# Shaping a minibinder against a plant retrotransposon protein

Target, from the retrovirus-related Pol polyprotein of transposon TNT 1-94 in rosids: MTEGKSIEDQMDEFNKIIDDLENVDVKMEDEDQAIILLSALPKSYEHFVDAMLYGREQSLTLEEVQAALN

Starting minibinder, 89 residues: SSRLYRVAKLLLKILRQADGLDDDDKIQVIKALAALFKLLMSFTEDPEYNALIGRVHRELAEFVATNGDNFSADEAIEILEKFIDEVKD

Predicted complex (target, then binder):
């Protein structure tokens, strides 16, 4: 059983906060958004966090984190 | 821990961008950050993470709640800078 419904609601709130910051000309890089999101995930997602941070040579994007969470 | 350090680095980037904003926009940044900290607490059950993030959120939320009586973005920024100093060590 997934927690996708709860995660989707939380992702919606996260994106809204990012939009509020951009409305006042405070921009966050996609990599920074992805890293802050990964840092806040439950310990049950530790495997995903390790794979996303250490199994890559490319910059991480928020879209990639969202896709990995489904 | 590395989780808190990454949050602190992000916060620093946001504060650096906000430094050039007028007071009204700085207040909006502070309100957005308070909402962000509240949201970050809802993602994890890590006691160390939630204890420190929760303290910062509580301080910011109380500061925002006094917004119409005696609000200063500079004081809210000092709260965030103290958080950054605590998580570096």
């Amino acid at each position: 059983m997934t927690e996708g419904k709860s995660i989707e609601d939380q992702m919606d709130e996260f994106n809204k906060i990012i939009d509020d910051l951009e409305n006042v000309d405070v921009k966050m890089e996609d990599e920074d958004q992805a890293i802050i999101l990964l840092s806040a995930l439950p310990k049950s997602y530790e495997h995903f966090v390790d794979a996303m941070l250490y199994g890559r040579e490319q910059s991480l994007t928020l879209e990639e984190v969202q896709a990995a969470l489904n | 821990s590395s989780r808190l350090y990454r949050v602190a680095k992000l916060l620093l980037k946001i504060l650096r961008q906000a430094d050039g904003l007028d007071d009204d926009d700085k207040i909006q940044v502070i309100k957005a950050l308070a909402a962000l900290f509240k949201l970050l607490m809802s993602f994890t059950e890590d006691p160390e993470y939630n204890a420190l993030i929760g303290r910062v959120h509580r301080e910011l939320a109380e500061f925002v709640a006094t917004n119409g009586d005696n609000f200063s973005a500079d004081e809210a920024i000092e709260i965030l800078e103290k958080f950054i100093d605590e998580v570096k060590d």

The site is mostly helical. Binder helix 1 lies along target M28, D32, I35 and I36, while helix 2 and the following loop cover target Q10, F14, I17, L21, V24 and A40. All structures and binding effects here are computed, not measured. Each step mutates the template, meaning the best design so far, and mutations always refer to binder residues.

## The two contact helices

Step 1. Binder A32 touches target L21, and binder Y49, in helix 3, touches target A40. What is the expected effect of A32->S and Y49->A on binding?

Result: Little effect is expected, and the template stays. The serine still meets target L21, while the alanine has no lasting contact, suggesting that the tyrosine ring is dispensable here.

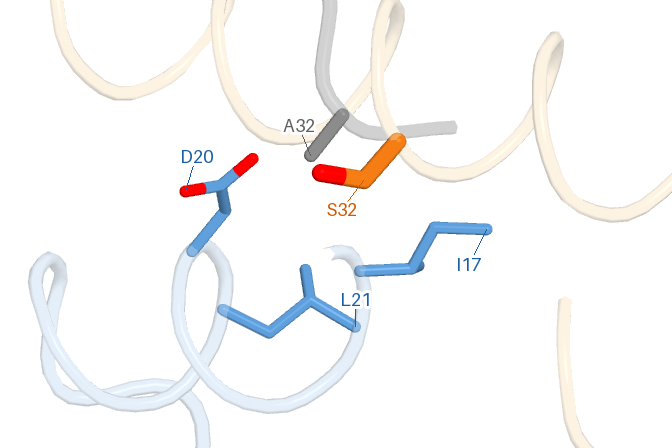
A32->S, with the old side chain gray, the new one orange, and target I17, D20 and L21 blue. Each close-up shows one of several predicted models, with close polar atoms joined by dashes; the text follows the consensus of the predictions, so the two can differ.

Step 2. Binder L10 rests on target M28 and I36, and binder S42 hydrogen-bonds to target Q10. Do L10->I and S42->L make a tighter or a looser binder?

Result: Tighter, by prediction, and both mutations are carried forward. The isoleucine meets target D32, I35 and I36, while the leucine gives up the hydrogen bonds. Isoleucine's branching may suit this helical surface, though neither mutation is tested alone.

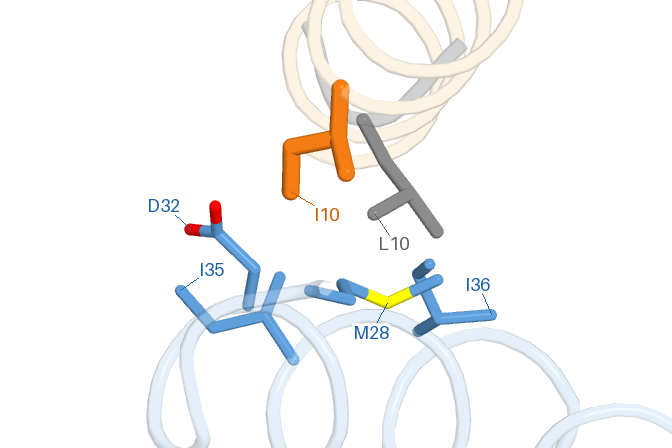
L10->I beside target M28, D32, I35 and I36.

Step 3. Binder R3, early in helix 1, touches target S39, and binder V29, in helix 2, touches target L21. Can R3->Q and V29->Y be regarded as beneficial?

Result: No, they are predicted to be detrimental and are dropped. The glutamine only grazes the patch around target S39 and L53, while the tyrosine reaches target L21 and V24. A looser helix end or an oversized ring could be responsible.

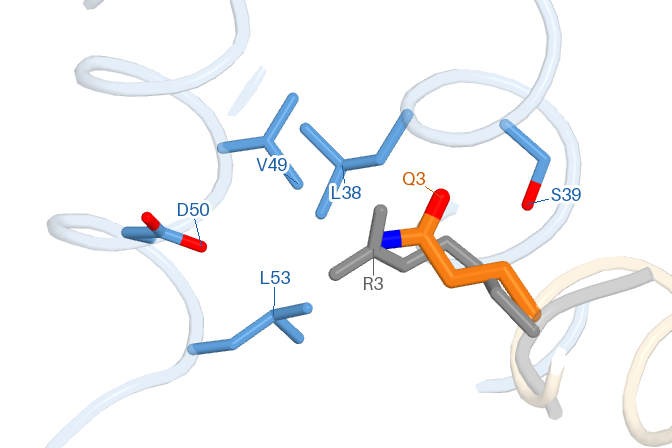
R3->Q near target L38, S39, V49, D50 and L53.

Step 4. Binder R3 still lies against target S39, and binder A32 against target L21. Would adopting R3->H and A32->S improve the template?

Result: Yes, a predicted improvement, and both are kept. The histidine settles on target L53, and the serine stays on target L21. Since the serine brings no evident gain in step 1, the ring's packing is the likelier cause, though it is not isolated.

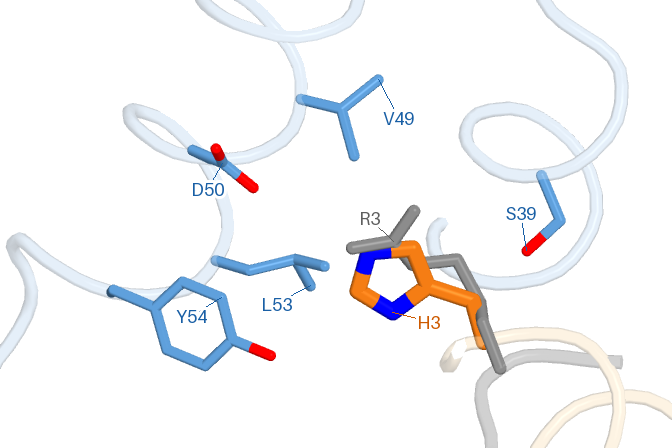
R3->H among target S39, V49, D50, L53 and Y54.

## The ends of helix 2 and the adjoining loops

Step 5. Binder Q28 touches target V24, while binder L42 has no stable partner. Could Q28->I and L42->N weaken the interaction?

Result: Unlikely; predicted binding stays similar, and neither is kept. The isoleucine meets target D20 and V24, and the asparagine hydrogen-bonds to target Q10. Binder V7 loses target I35, so gains and losses may cancel.

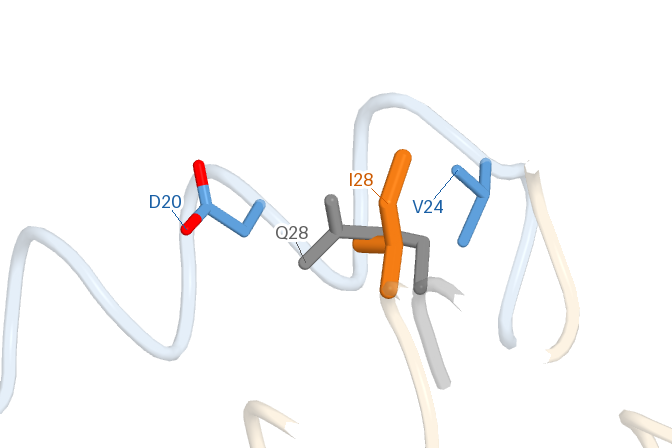
Q28->I next to target D20 and V24.

Step 6. Neither binder L42, ending helix 2, nor binder N50, in helix 3, holds on to the target. How should the variant with L42->N and N50->Q rank against the template?

Result: Above it in predicted binding, making it the new template. The asparagine hydrogen-bonds to target Q10 and touches target K5, and the backbone of binder L39 also bonds to that glutamine. A small amide plausibly suits this polar corner. Yet step 5 includes it without benefit, so binder Q50, despite lacking target contact, may contribute.

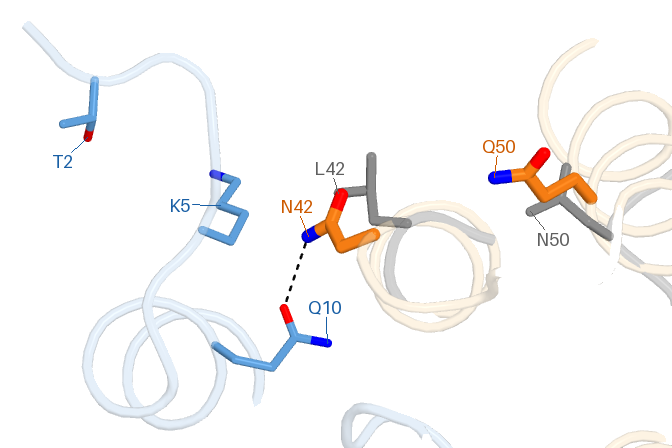
L42->N and N50->Q with target T2, K5 and Q10.

Step 7. Binder L21, in the loop before helix 2, grazes target V24; binder T66, in helix 3, makes no lasting contact. What is the expected effect of L21->K and T66->S?

Result: They are expected to diminish binding and are discarded. The lysine bonds to the backbone of target V24, but binder V7 and V29 lose hydrophobic contacts, and binder L39 its backbone bond. These losses may outweigh the gain.

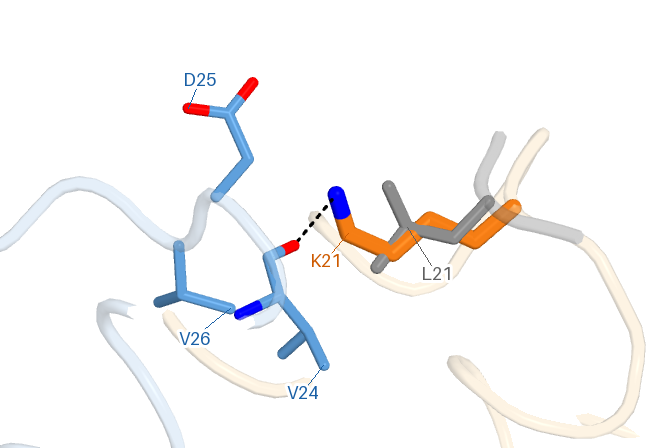
L21->K beside target V24, D25 and V26.

Step 8. Binder L21 skims target V24, and binder V29 sits against target L21. Is the variant with L21->K and V29->T tighter or looser than the template?

Result: Looser, as modelled, so the template stands. The lysine bonds to the backbone of target V24 and D25, while the threonine only brushes the surface. Farther away, binder L39 and N42 lose their bonds to target Q10, which may explain the decline.

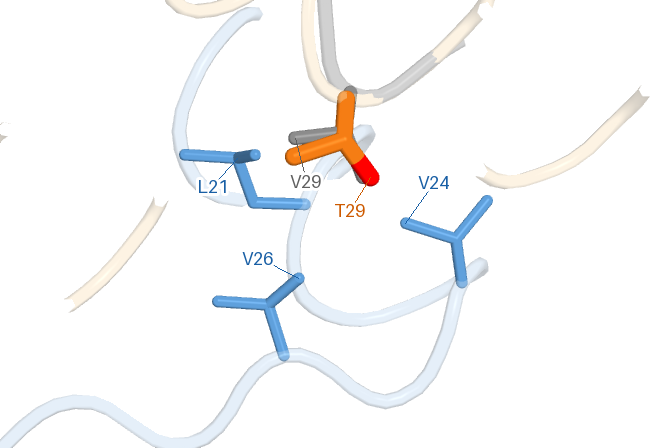
V29->T facing target L21, V24 and V26.

## The central face and its flanks

Step 9. Binder I14 touches target V26 and M28, and binder L39 spans target Q10, E13, F14 and A40. In the next loop, binder F43 nestles among target K5, I7, Q10, L41 and P42, and binder E45 grazes target K43. Can I14->S, L39->V, F43->I and E45->Q be considered beneficial?

Result: No, they are predicted to be severely detrimental, and none is kept. The serine hardly reaches the target, the valine retains only target Q10 and E13, the isoleucine meets only target Q10 and A40, and the glutamine lies free. Shrinking three hydrophobic side chains probably leaves the interface underfilled.

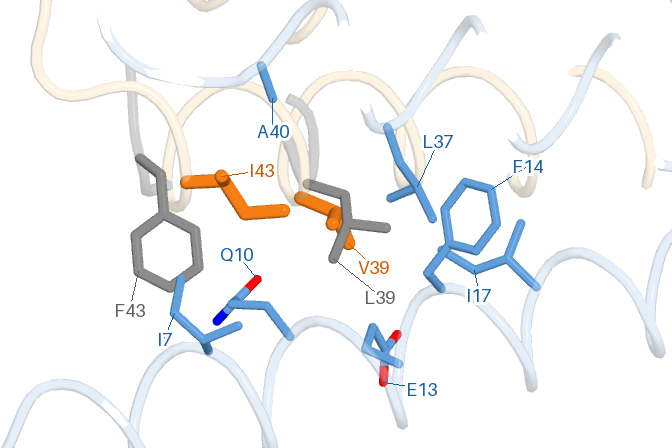
F43->I and L39->V near target I7, Q10, E13, F14 and A40, with the old binder overlaid on the new pose.

Step 10. Binder S32 touches target L21, and binder A35 touches target I17; binder E62 and I77, in helices 3 and 4, lack target partners. Would S32->A, A35->G, E62->D and I77->E improve the template?

Result: No, a predicted setback, and all are dropped. The alanine keeps target L21, but the glycine scarcely reaches target I17. Glycine can loosen a helix, and a charge replacing isoleucine may disturb the fold.

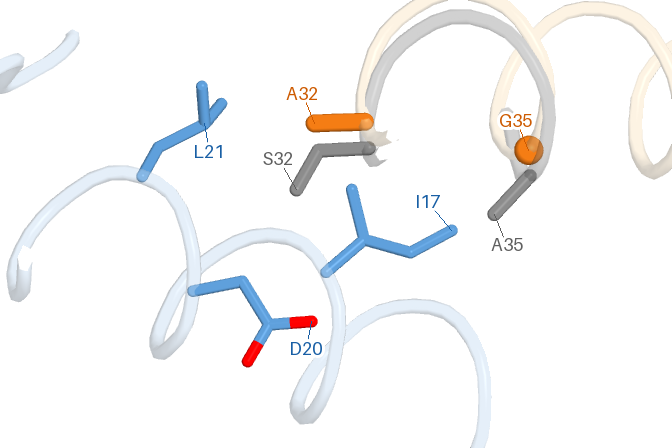
S32->A and A35->G opposite target I17, D20 and L21.

Step 11. Binder K13 forms a salt bridge with target D32, and binder L39 covers target Q10, E13, F14 and A40. Could K13->L and L39->M weaken the interaction?

Result: Yes, weaker binding is predicted, so the template stays. The salt bridge disappears, and the methionine keeps the old neighbours but lacks the backbone bond to target Q10. Either loss could matter.

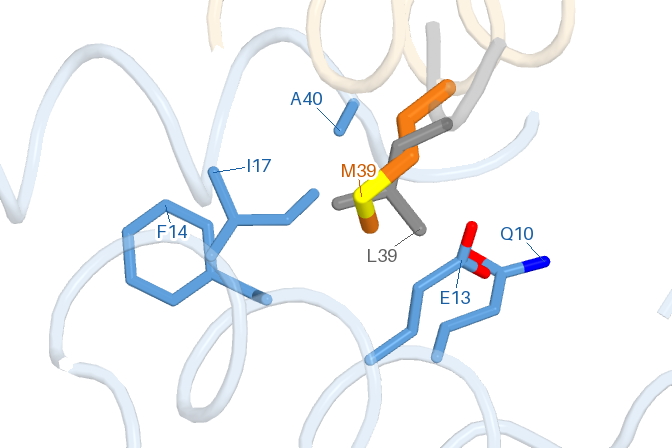
L39->M amid target Q10, E13, F14, I17 and A40.

Step 12. Binder H3 rests on target L53 and binder Q28 on target V24; binder K31 and E86, in helices 2 and 4, have no regular contact. Where should the variant with H3->R, Q28->K, K31->E and E86->D rank?

Result: Below the template in predicted binding, so it is set aside. The arginine touches target S39 and V49 and forms a salt bridge with target D50, while the lysine keeps target V24. Binder L39 loses target Q10, possibly reflecting an unfavorable shift in the pose.

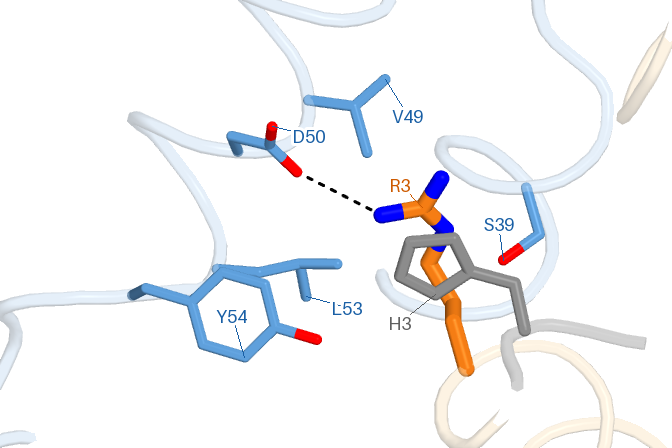
H3->R with target S39, V49, D50, L53 and Y54.

Step 13. Binder H3 again starts on target L53, and binder E62 has no target partner. What effect is expected from H3->R and E62->D?

Result: Diminished binding is expected, and neither is kept. The arginine pairs with target D50 and touches target S39 and L53, but binder L39 again loses target Q10. Steps 4, 12 and 13 together suggest that histidine fits better, even though arginine can offer a salt bridge.

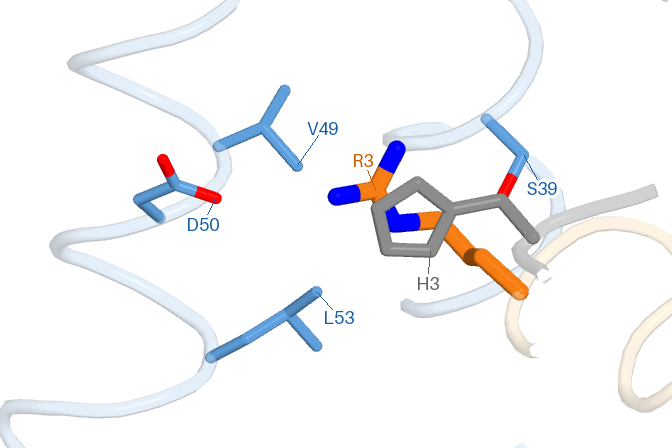
H3->R near target S39, V49, D50 and L53.

Step 14. Binder R6 lies on target I35, and binder L36 on target I17. Do R6->K and L36->A give tighter or looser binding?

Result: Looser, by prediction, leaving the template unchanged. The lysine preserves the contact with target I35, whereas the alanine only skims target I17. Lost hydrophobic bulk in the middle of helix 2 is a plausible cause.

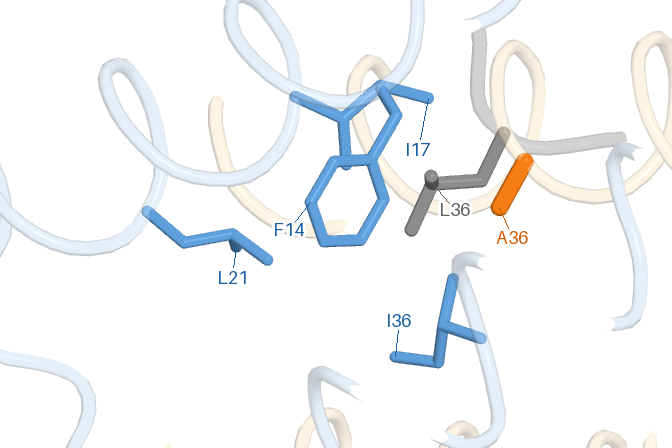
L36->A with target F14, I17, L21 and I36.

## The rim and the scaffold behind it

Step 15. Binder L21 grazes target V24, and binder V29 touches target L21; binder T44, in a loop, and A73, in helix 4, make no lasting contact. Can L21->K, V29->T, T44->I and A73->I be regarded as beneficial?

Result: Yes, they are predicted to be beneficial, and all enter the template. The lysine bonds to the backbone of target V24, the threonine brushes the surface, and neither isoleucine engages the target. Step 8 tests the first two mutations on the same template, so the isoleucine pair makes the difference. The contacts do not explain how; firmer packing within the binder is one possibility.

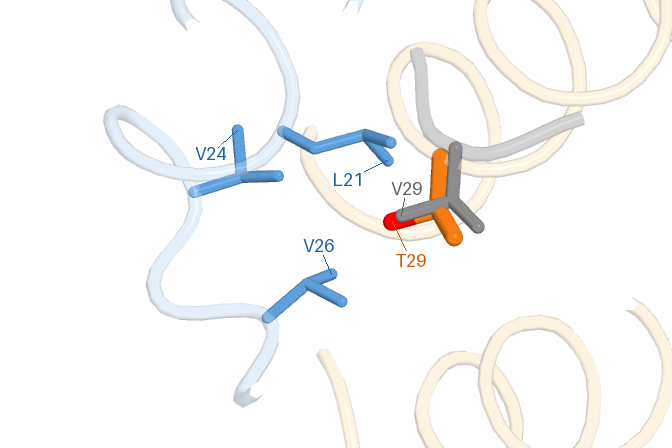
V29->T beside target L21, V24 and V26.

Step 16. Binder S72, in a loop, and binder K88, in helix 4, have no steady target partners. Would adopting S72->V and K88->R improve binding?

Result: No, a computed setback, and both are dropped. Neither new residue engages the target, yet binder V7 loses target I35 and I36, and binder I14 loses target V26. The effect is presumably indirect.

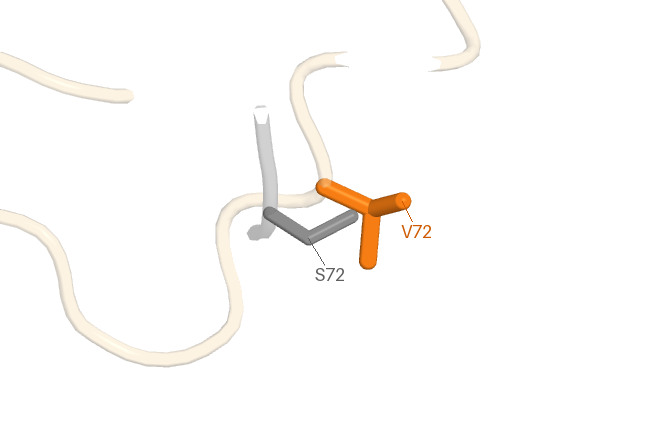
S72->V, with no target residue near enough to draw.

Step 17. Binder D25 touches target V24, while binder N42 touches target K5 and hydrogen-bonds to target Q10. Could D25->M and N42->H weaken the interaction?

Result: Yes, they are predicted to weaken it and are not retained. Both packing contacts survive, but the histidine makes no bond to target Q10. That loss may contribute, although step 2 shows that a design can improve while losing this bond.

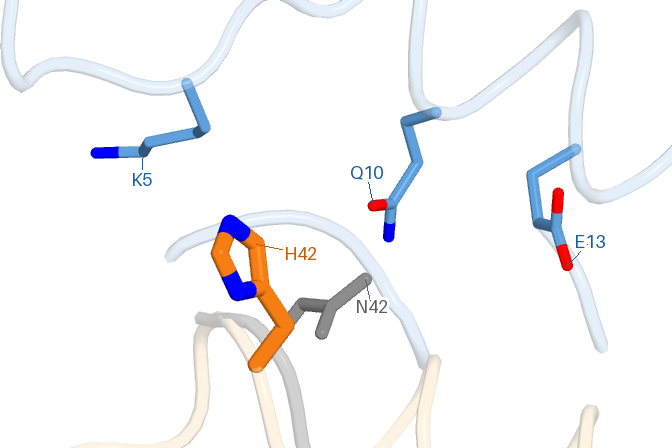
N42->H near target K5, Q10 and E13.

Step 18. Binder I14 contacts target L21, V26 and M28, and binder Q17 touches target V26 and K27, bonding to the latter's backbone. Binder S32 and A35 meet target L21 and I17, respectively. How should the variant with I14->L, Q17->Y, S32->L and A35->L rank?

Result: Far below the template in predicted binding, so it is discarded. Binder L14 keeps only target M28, and the tyrosine moves the backbone bond to target D25. Binder L32 spreads over target D20, L21 and V24, and binder L35 stays on target I17. The added bulk may push the helices out of a close fit.

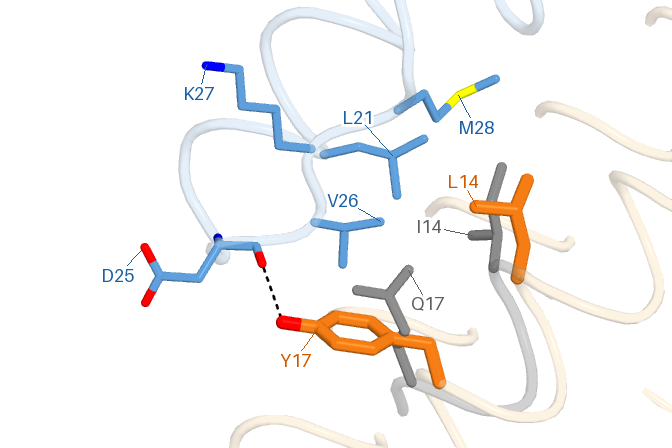
Q17->Y and I14->L with target L21, D25, V26, K27 and M28.

Step 19. Binder K13 pairs with target D32, and binder D25 touches target V24. What is the expected effect of K13->A and D25->R?

Result: Essentially none is expected, and the template stays. The alanine loses its salt bridge, while the arginine forms another with target D25, so the changes may offset each other.

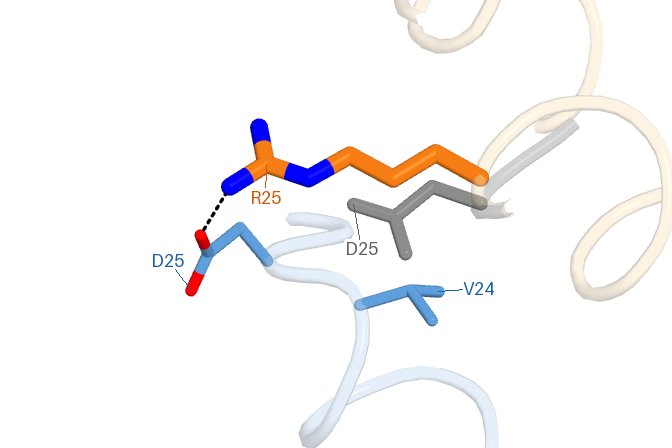
D25->R facing target V24 and D25.

## The whole interface

The best design comes from step 15 and is predicted to bind far better than the start, with a confidently modelled interface.

Final sequence: SSHLYRVAKILLKILRQADGKDDDDKIQTIKSLAALFKLLMNFIEDPEYQALIGRVHRELAEFVATNGDNFSIDEAIEILEKFIDEVKD

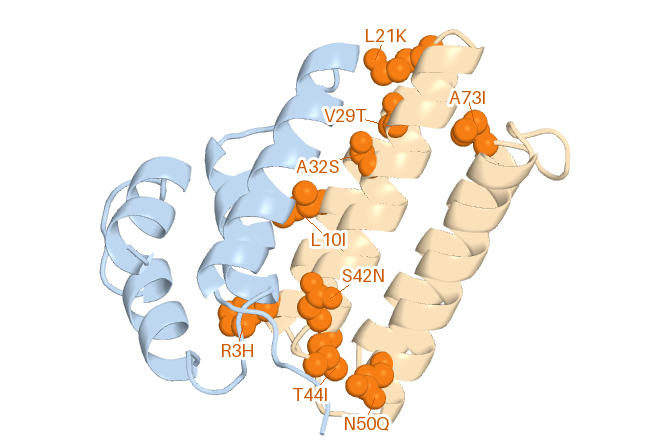
The final complex, with the target pale blue, the binder pale orange, and side chains that differ from the start as orange spheres.

The predictions favor a hydrophobic face across two helices. Binder V7, I10 and I14 cover target I35, I36, V26 and M28 with branched side chains. Binder L36, L39, L40 and F43 supply leucine bulk and an aromatic ring around target Q10, F14, I17 and A40. Small residues, serine and alanine, appear to suit binder positions 32 and 35.

At the edges, the favored design has binder H3 by target V49, binder N42 bonding to target Q10, and binder Q17 and K21 bonding to the target backbone. The salt bridge from binder K13 to target D32 may be exchangeable for another. Binder K21 and T29 are favored only alongside I44 and I73, so residues outside the interface matter too.

Because the mutations come in groups, single-position advice remains an inference. The predictions disfavor shrinking the large hydrophobic residues, crowding the small positions, and restoring arginine at binder position 3. Many designs with weaker predicted binding also lose the backbone bond from binder L39 to target Q10, making it a contact worth preserving.